# Fitting a minibinder to a scavenger receptor surface

The surface this binder covers is a patch of loops, where aromatic side chains and prolines lie among polar and charged groups. It belongs to scavenger receptor cysteine-rich type 1 protein M130-like isoform X2, from Durocryptodira.

Target sequence: MKGHLSTLVLWLLLTIQDTAGADELRLADGGSPCAGRVEVKHQDQWGTVCDFDWDMEDAEVVCKQLGCGAAVSAPGWAHFGEGSGPTWLYEVDCGGDKSALWDCSHRGWGVTTCPHSVDTGVVCSVPAELPCLSKGQLLS

Starting minibinder, 84 residues: SMSKEEQIKKIKEIIKKAIKKAAEVGYLTPKERKENPEKYEERKSKLIEAVIWYAEQKGFTLISDKELIKIIDEIIEEVFKEEQ

Structure prediction before any mutation:
Amino acid sequence: MKGHLSTLVLWLLLTIQDTAGADELRLADGGSPCAGRVEVKHQDQWGTVCDFDWDMEDAEVVCKQLGCGAAVSAPGWAHFGEGSGPTWLYEVDCGGDKSALWDCSHRGWGVTTCPHSVDTGVVCSVPAELPCLSKGQLLS
Amino acid sequence: SMSKEEQIKKIKEIIKKAIKKAAEVGYLTPKERKENPEKYEERKSKLIEAVIWYAEQKGFTLISDKELIKIIDEIIEEVFKEEQ
């Protein structure tokens, strides 16, 4: 154990200082992977999308990015409940041909403190698979 | 910079959009007010907070919070009277 403490501290400092993870998208609190509040991971931190004018064109990009089919609805006003953390994207406006939500027009990452009462959500056309029957079921 | 009257015109446009969007999911409607008055008041309080935040972001500083609340009340009545 002698000297290993300084080595461990050095490793921790090196690992803490240098990494933001890749951006990610998820849907929360909608009861399936294909419905819920829109959340974005940026710099290893989950946050939300705020938009007074959230619409079906924006929802289409979200649903397609997640492989969840077409958008069915684009509820705003924290319909799926208020999220937490930073508001990563504000005033998102998708032109229809983008493959990722953050490639649409927006005001920049985390530049505002938009209240979570305006958090956005989507319902996509591909419902989450129901839980498979458990114990004793056939396997194919 | 924008006059107070121009700020009021622009804020009314966004408030009306916001209320119509809320109504699409059953929020802030006369039905919600009658059947679930606690939820109605909670959602209205959230709308007020969001509008105050929006006005600050847009630099609409000539409109007081009391005036914003009054405008919200007027537009809620306007939206649902016109849809009778």

Nothing here is measured in a laboratory: the structures and the outcomes are all computed predictions. Each design makes one or more replacements in the baseline, the best binder up to that point. Replacements always concern the binder, and target residues are marked as such.

## 1. K58->F

Q: How would you characterise the impact of K58->F on the bound state?

A: The bound state is predicted to be destabilised. In the baseline, K58 on helix 3 forms a salt bridge with target E91, although it also lies near the positive charge of target R107. Phenylalanine removes both the attraction and the repulsion, and the variant has no reliable modelled position on the target. An uncharged ring may be a poor match for these charged neighbours. The starting binder remains the baseline.

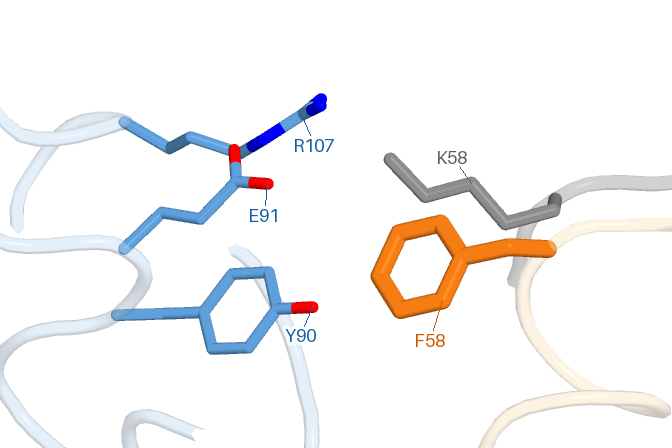
K58->F beside target Y90, E91 and R107, with the old side chain gray, the new one orange and target residues blue. These views use one predicted model apiece and draw its polar contacts as dashes; the text counts only contacts that most of the models share.

## 2. K17->L + Q57->R + K58->Y

Q: How does K17->L + Q57->R + K58->Y alter the interaction between binder and target?

A: The predicted interaction is diminished. The replacements remove the charges that pair K17 with target D53 and K58 with target E91. Q57 has no stable partner, and arginine there could be repelled by target R107. Poorer charge matching is plausible, but the complex is too uncertain to confirm it. The baseline stays.

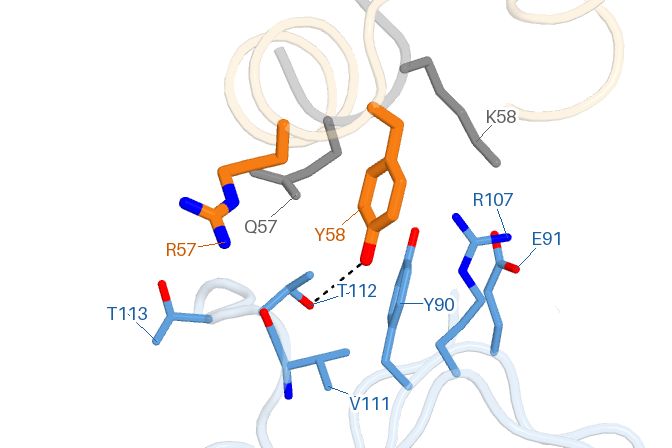
Q57->R + K58->Y near target Y90, E91, R107 and T112.

## 3. V25->T + F60->Y

Q: Is V25->T + F60->Y better, worse or the same as the baseline for binding?

A: Far better, by prediction. V25 on helix 1 only grazes target P75 and H79, whereas threonine, similar in size but carrying a hydroxyl, rests against that histidine. Nearby, binder K21 gains contact with target G76, and binder A22 with target W77, suggesting that the helix seats more closely. Loop position 60 has no lasting target contact before or after, though its share cannot be separated out. Both replacements are carried forward.

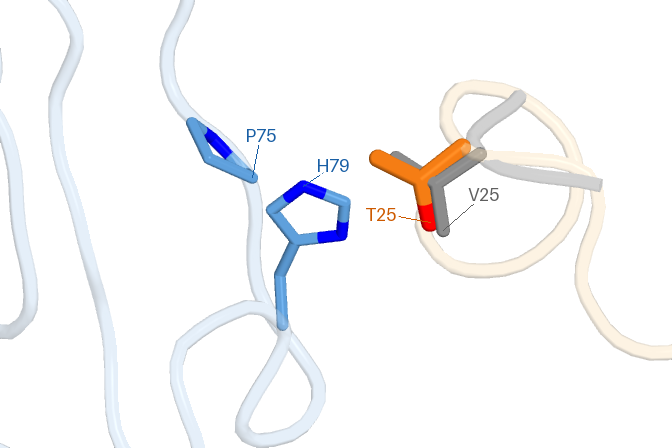
V25->T with target P75 and H79.

## 4. A50->T + Y54->D

Q: Does A50->T + Y54->D weaken or strengthen binding?

A: It weakens predicted binding. On helix 3, T50 keeps alanine's contacts with target F52 and W77 and also reaches target V118. D54 still touches target F52 and adds a hydrogen bond to target Y90. Elsewhere, however, binder K17 loses its salt bridge to target D53, A18 shifts its packing from target W77 to F52, and K46 leaves target S117. Extra bulk at 50, or a charge replacing the ring at 54, may disturb the wider fit. Neither is kept.

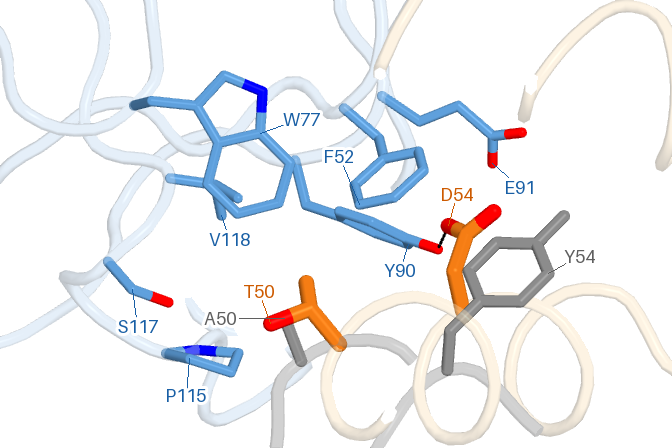
A50->T + Y54->D among target F52, W77, Y90 and V118.

## 5. Y27->N + K46->Y

Q: What impact does Y27->N + K46->Y have on the bound state?

A: The modelled bound state is greatly destabilised. Loop residue Y27 lies against target W77 and H79, while asparagine offers just a hydrogen bond to the histidine. Y46 touches target A78, E82 and S117 but cannot reproduce lysine's salt bridge to the glutamate. Binder R43 and E49 gain contacts, yet A18 loses its backbone hydrogen bond to target W77, and K21 comes away from target G76 and W77. The gains apparently do not repay the losses on helix 1. The baseline is retained.

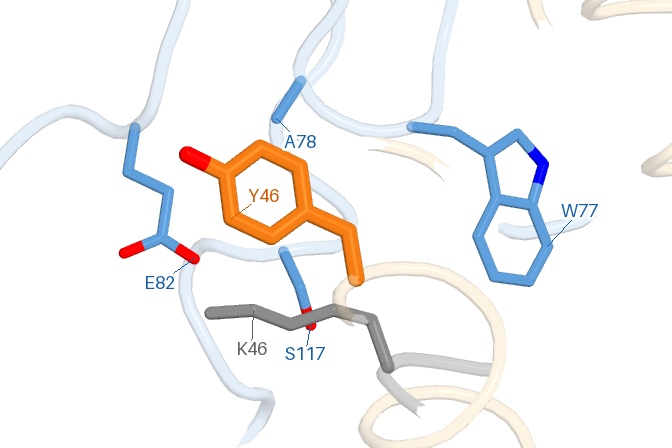
K46->Y with target W77, A78, E82 and S117.

## 6. K46->L + L47->M + A50->L

Q: How is the interaction altered by K46->L + L47->M + A50->L?

A: It is predicted to be sharply diminished. In the baseline, K46 pairs with target E82, L47 touches target W77, and A50 fits against target F52 and W77. The variant cannot be placed with confidence, so a lost charge pair and crowding at 50 are only possible explanations. The replacements are dropped.

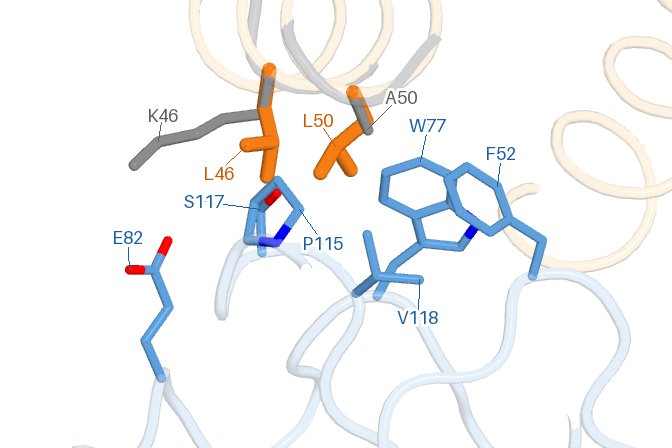
K46->L + A50->L, overlaid on the earlier design's pose, near target F52, W77, E82 and S117.

## 7. L47->V

Q: Does L47->V bind better than the baseline, worse or the same?

A: Better, according to the prediction. Both leucine and valine contact target W77 from helix 3. The shorter side chain preserves a hydrophobic partner for the ring, but the contacts do not explain the improvement. V47 enters the baseline.

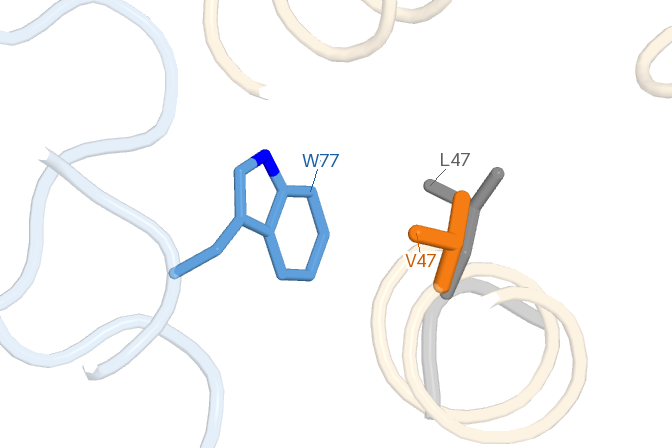
L47->V beside target W77.

## 8. K21->F

Q: Is binding strengthened or weakened by K21->F?

A: Computed binding is greatly weakened. K21 on helix 1 lies along target G76 and W77 and hydrogen bonds to the backbone of target W54 and A74. Phenylalanine covers target P75, G76 and W77, but its ring has no donor for those bonds. Binder A18 and W53 also lose hydrogen bonds, to target W77 and T113 respectively, and Y27 parts from target W77. This single replacement suggests that lysine's amino tip helps hold the interface in register. K21 stays.

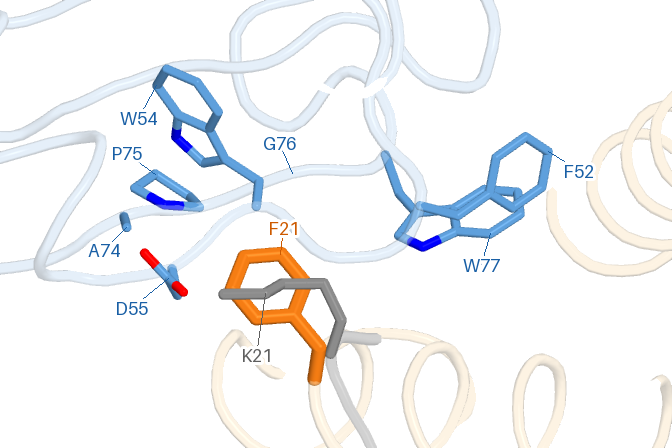
K21->F with target W54, A74, P75, G76 and W77.

## 9. G59->E

Q: How would you describe the effect of G59->E on the bound state?

A: The predicted bound state is essentially unaltered. Neither glycine nor glutamate at this loop position engages the target consistently, which probably explains why the added charge matters little. The baseline keeps G59.

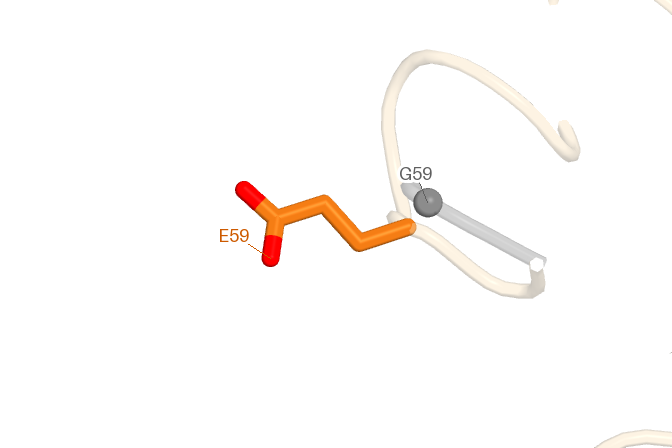
G59->E, with no target residue near enough to be drawn.

## 10. Y27->H + V47->Y

Q: What does Y27->H + V47->Y do to the interaction?

A: The modelled interaction is much diminished. Y27 rests on target W77, whereas the smaller histidine only brushes target W77 and A78. Y47 touches the tryptophan, as valine does. Binder K21 gains a salt bridge to target D51 but loses its own packing on that ring. Looser enclosure of target W77 may be the cost, arising from either replacement or both. The baseline is unchanged.

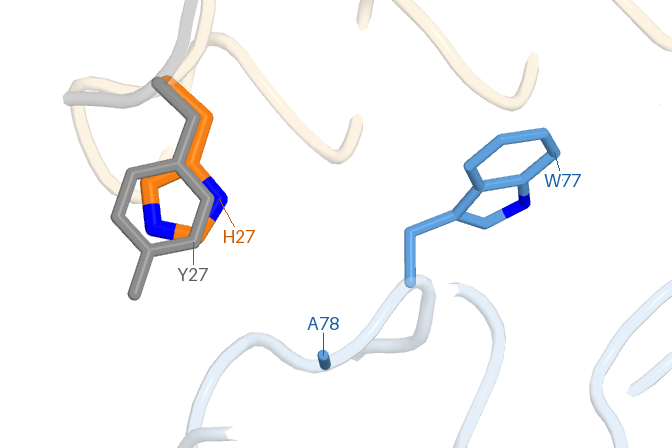
Y27->H near target W77 and A78, with the old binder overlaid on the new pose.

## 11. K21->M + E24->I + A50->S

Q: For binding, is K21->M + E24->I + A50->S better, worse or the same?

A: Far worse, as computed. Methionine retains contact with target W77 but lacks lysine's hydrogen bonds to the target backbone. Position 24 has no regular target partner in either form. S50 keeps alanine's packing and adds a hydrogen bond to target S117, while binder W53 loses its bond to target T113. As in design 8, a hydrophobic chain at 21 seems insufficient, although the other replacements may contribute. None is kept.

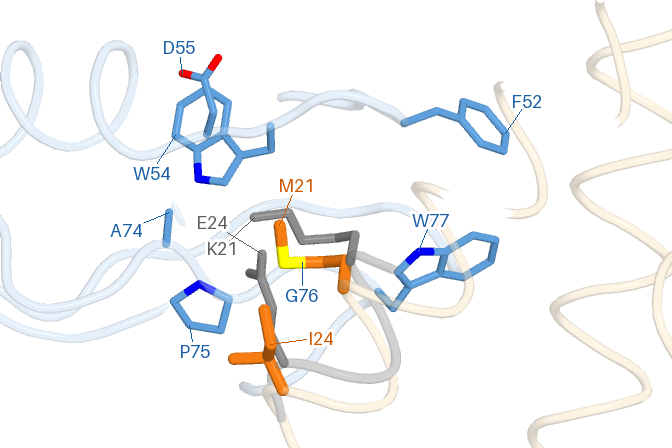
K21->M + E24->I with target W54, A74, G76 and W77.

## 12. Y27->F + V47->L + Q57->W

Q: Does Y27->F + V47->L + Q57->W weaken or strengthen binding?

A: It strengthens predicted binding. F27 and the restored L47 both maintain contact with target W77. Where glutamine has no stable partner, W57 spreads over target Y90, R107 and T112. Binder Y54 also reaches target Y90, and T25 hydrogen bonds to the backbone of target G76. Meanwhile, A18 moves its packing from target W77 to F52, and K58 gives up its salt bridge to target E91, so that pair appears dispensable here.

Tryptophan's broad face suits aromatic and arginine neighbours and offers a plausible explanation, but it is not tested alone. All three replacements enter the baseline.

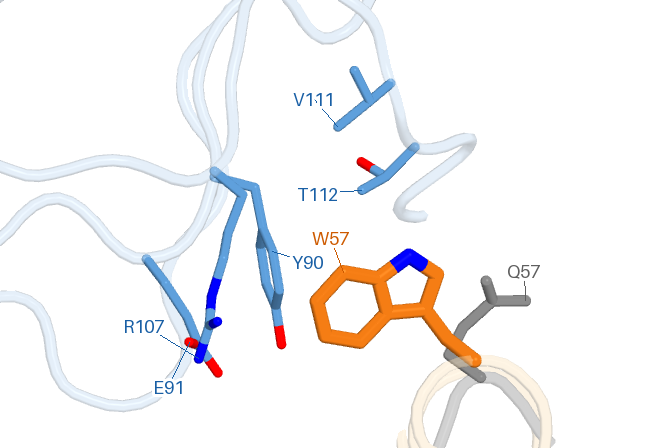
Q57->W with target Y90, E91, R107 and T112.

## 13. A50->H + W57->H

Q: How does the bound state respond to A50->H + W57->H?

A: It is predicted to be strongly destabilised, and no dependable arrangement emerges. Histidine may be too bulky for alanine's place against target F52 and W77, and too small to replace tryptophan across target Y90, R107 and T112. The baseline keeps A50 and W57.

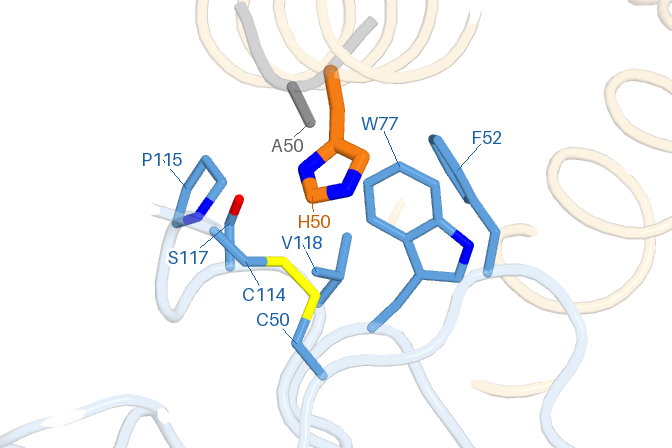
A50->H among target F52, W77, P115 and V118.

## 14. F27->I + L47->K + Y54->F

Q: In what way does F27->I + L47->K + Y54->F alter the interaction?

A: The computed interaction is greatly diminished. Binder F27 and L47 both touch target W77, and the replacements take a ring away from it and bring a charge nearby. Y54, which meets target F52 and Y90, loses its hydroxyl. Spoiling the tryptophan's hydrophobic surroundings is a reasonable guess, but the variant's placement is unresolved. The baseline stands.

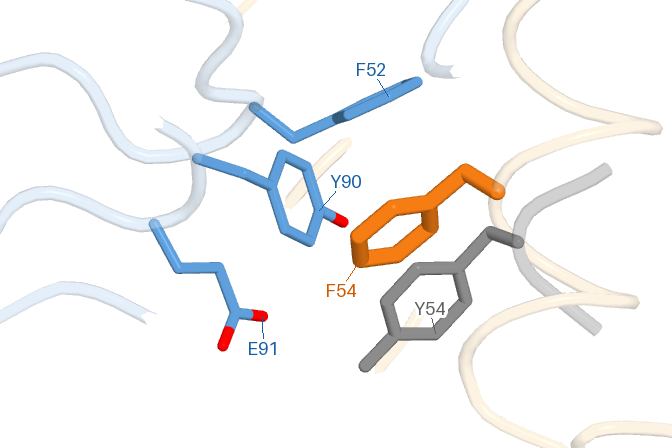
Y54->F beside target F52, Y90 and E91.

## 15. T25->L + K46->S + W57->Y

Q: Is T25->L + K46->S + W57->Y better, worse or the same for binding?

A: It is expected to be far worse. In the baseline, T25 hydrogen bonds to target G76, K46 pairs with target E82, and W57 covers target Y90, R107 and T112. The variant gives up a hydroxyl, a charge and some ring area at these respective sites. Without a trustworthy model of the complex, the cause stays open. These replacements are discarded.

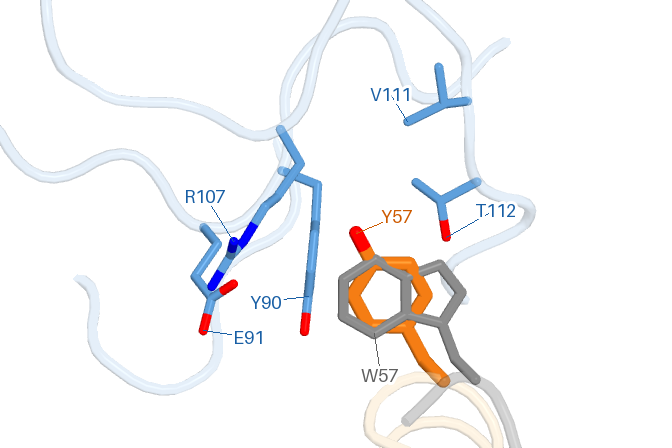
W57->Y near target Y90, R107 and T112.

## 16. K17->Q + T25->I

Q: Does K17->Q + T25->I strengthen or weaken binding?

A: It weakens predicted binding greatly. Glutamine cannot form the salt bridge that K17 makes with target D53. Isoleucine keeps threonine's branching but is larger and nonpolar, which may fit poorly beside target P75, G76 and H79. Either could matter, and the variant's own contacts are too uncertain to read. The baseline holds.

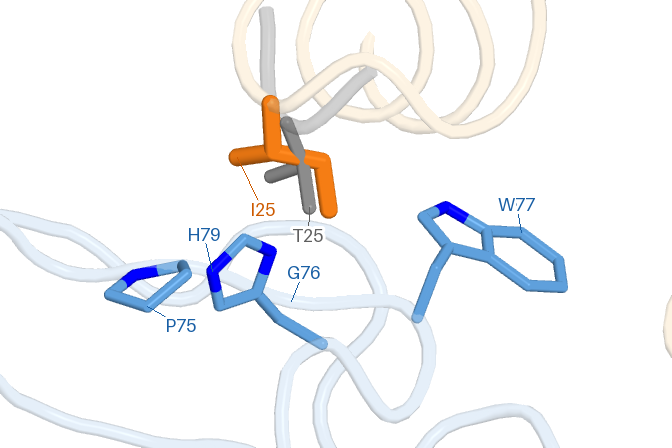
T25->I, overlaid on the earlier design's pose, with target P75, G76, W77 and H79.

## What this target wants from a binder

Design 12 is the best overall. It carries V25->T + Y27->F + Q57->W + F60->Y, has a confidently modelled interface, and is predicted to bind far better than the start.

Final sequence: SMSKEEQIKKIKEIIKKAIKKAAETGFLTPKERKENPEKYEERKSKLIEAVIWYAEWKGYTLISDKELIKIIDEIIEEVFKEEQ

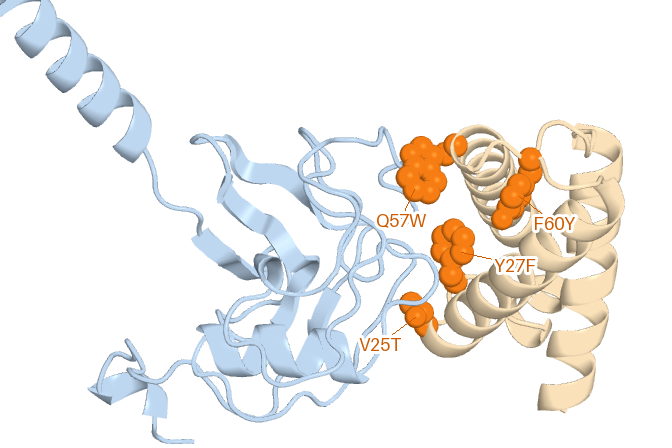
The whole final complex, with the target pale blue, the binder pale orange and side chains that differ from the start as orange spheres.

The predictions favor hydrophobic cover for target F52 and W77, supplied by binder I14, A18, A22, F27, L47, A50 and Y54. Position 27 does well with phenylalanine or tyrosine, and 47 with leucine or valine, valine winning the only direct comparison. Alanine appears best at 50, although every alternative comes with other replacements. Along helix 3, large aromatics extend the cover: W53 meets target Y90 and T112 through P115, and W57 meets target Y90, R107 and T112.

Around this core, the predictions favor specific polar partners. The clearest is lysine at 21, bonding to the backbone of target W54 and A74. Combined replacements also support threonine at 25, and lysines at 17 and 46 facing target D53 and E82.

The modelled outcomes argue against swapping interface lysines for hydrophobic or aromatic residues, enlarging position 50, or putting a charge or a bulky ring at 47. A new contact seems to be worth little when it displaces the packing and hydrogen bonds around target W77.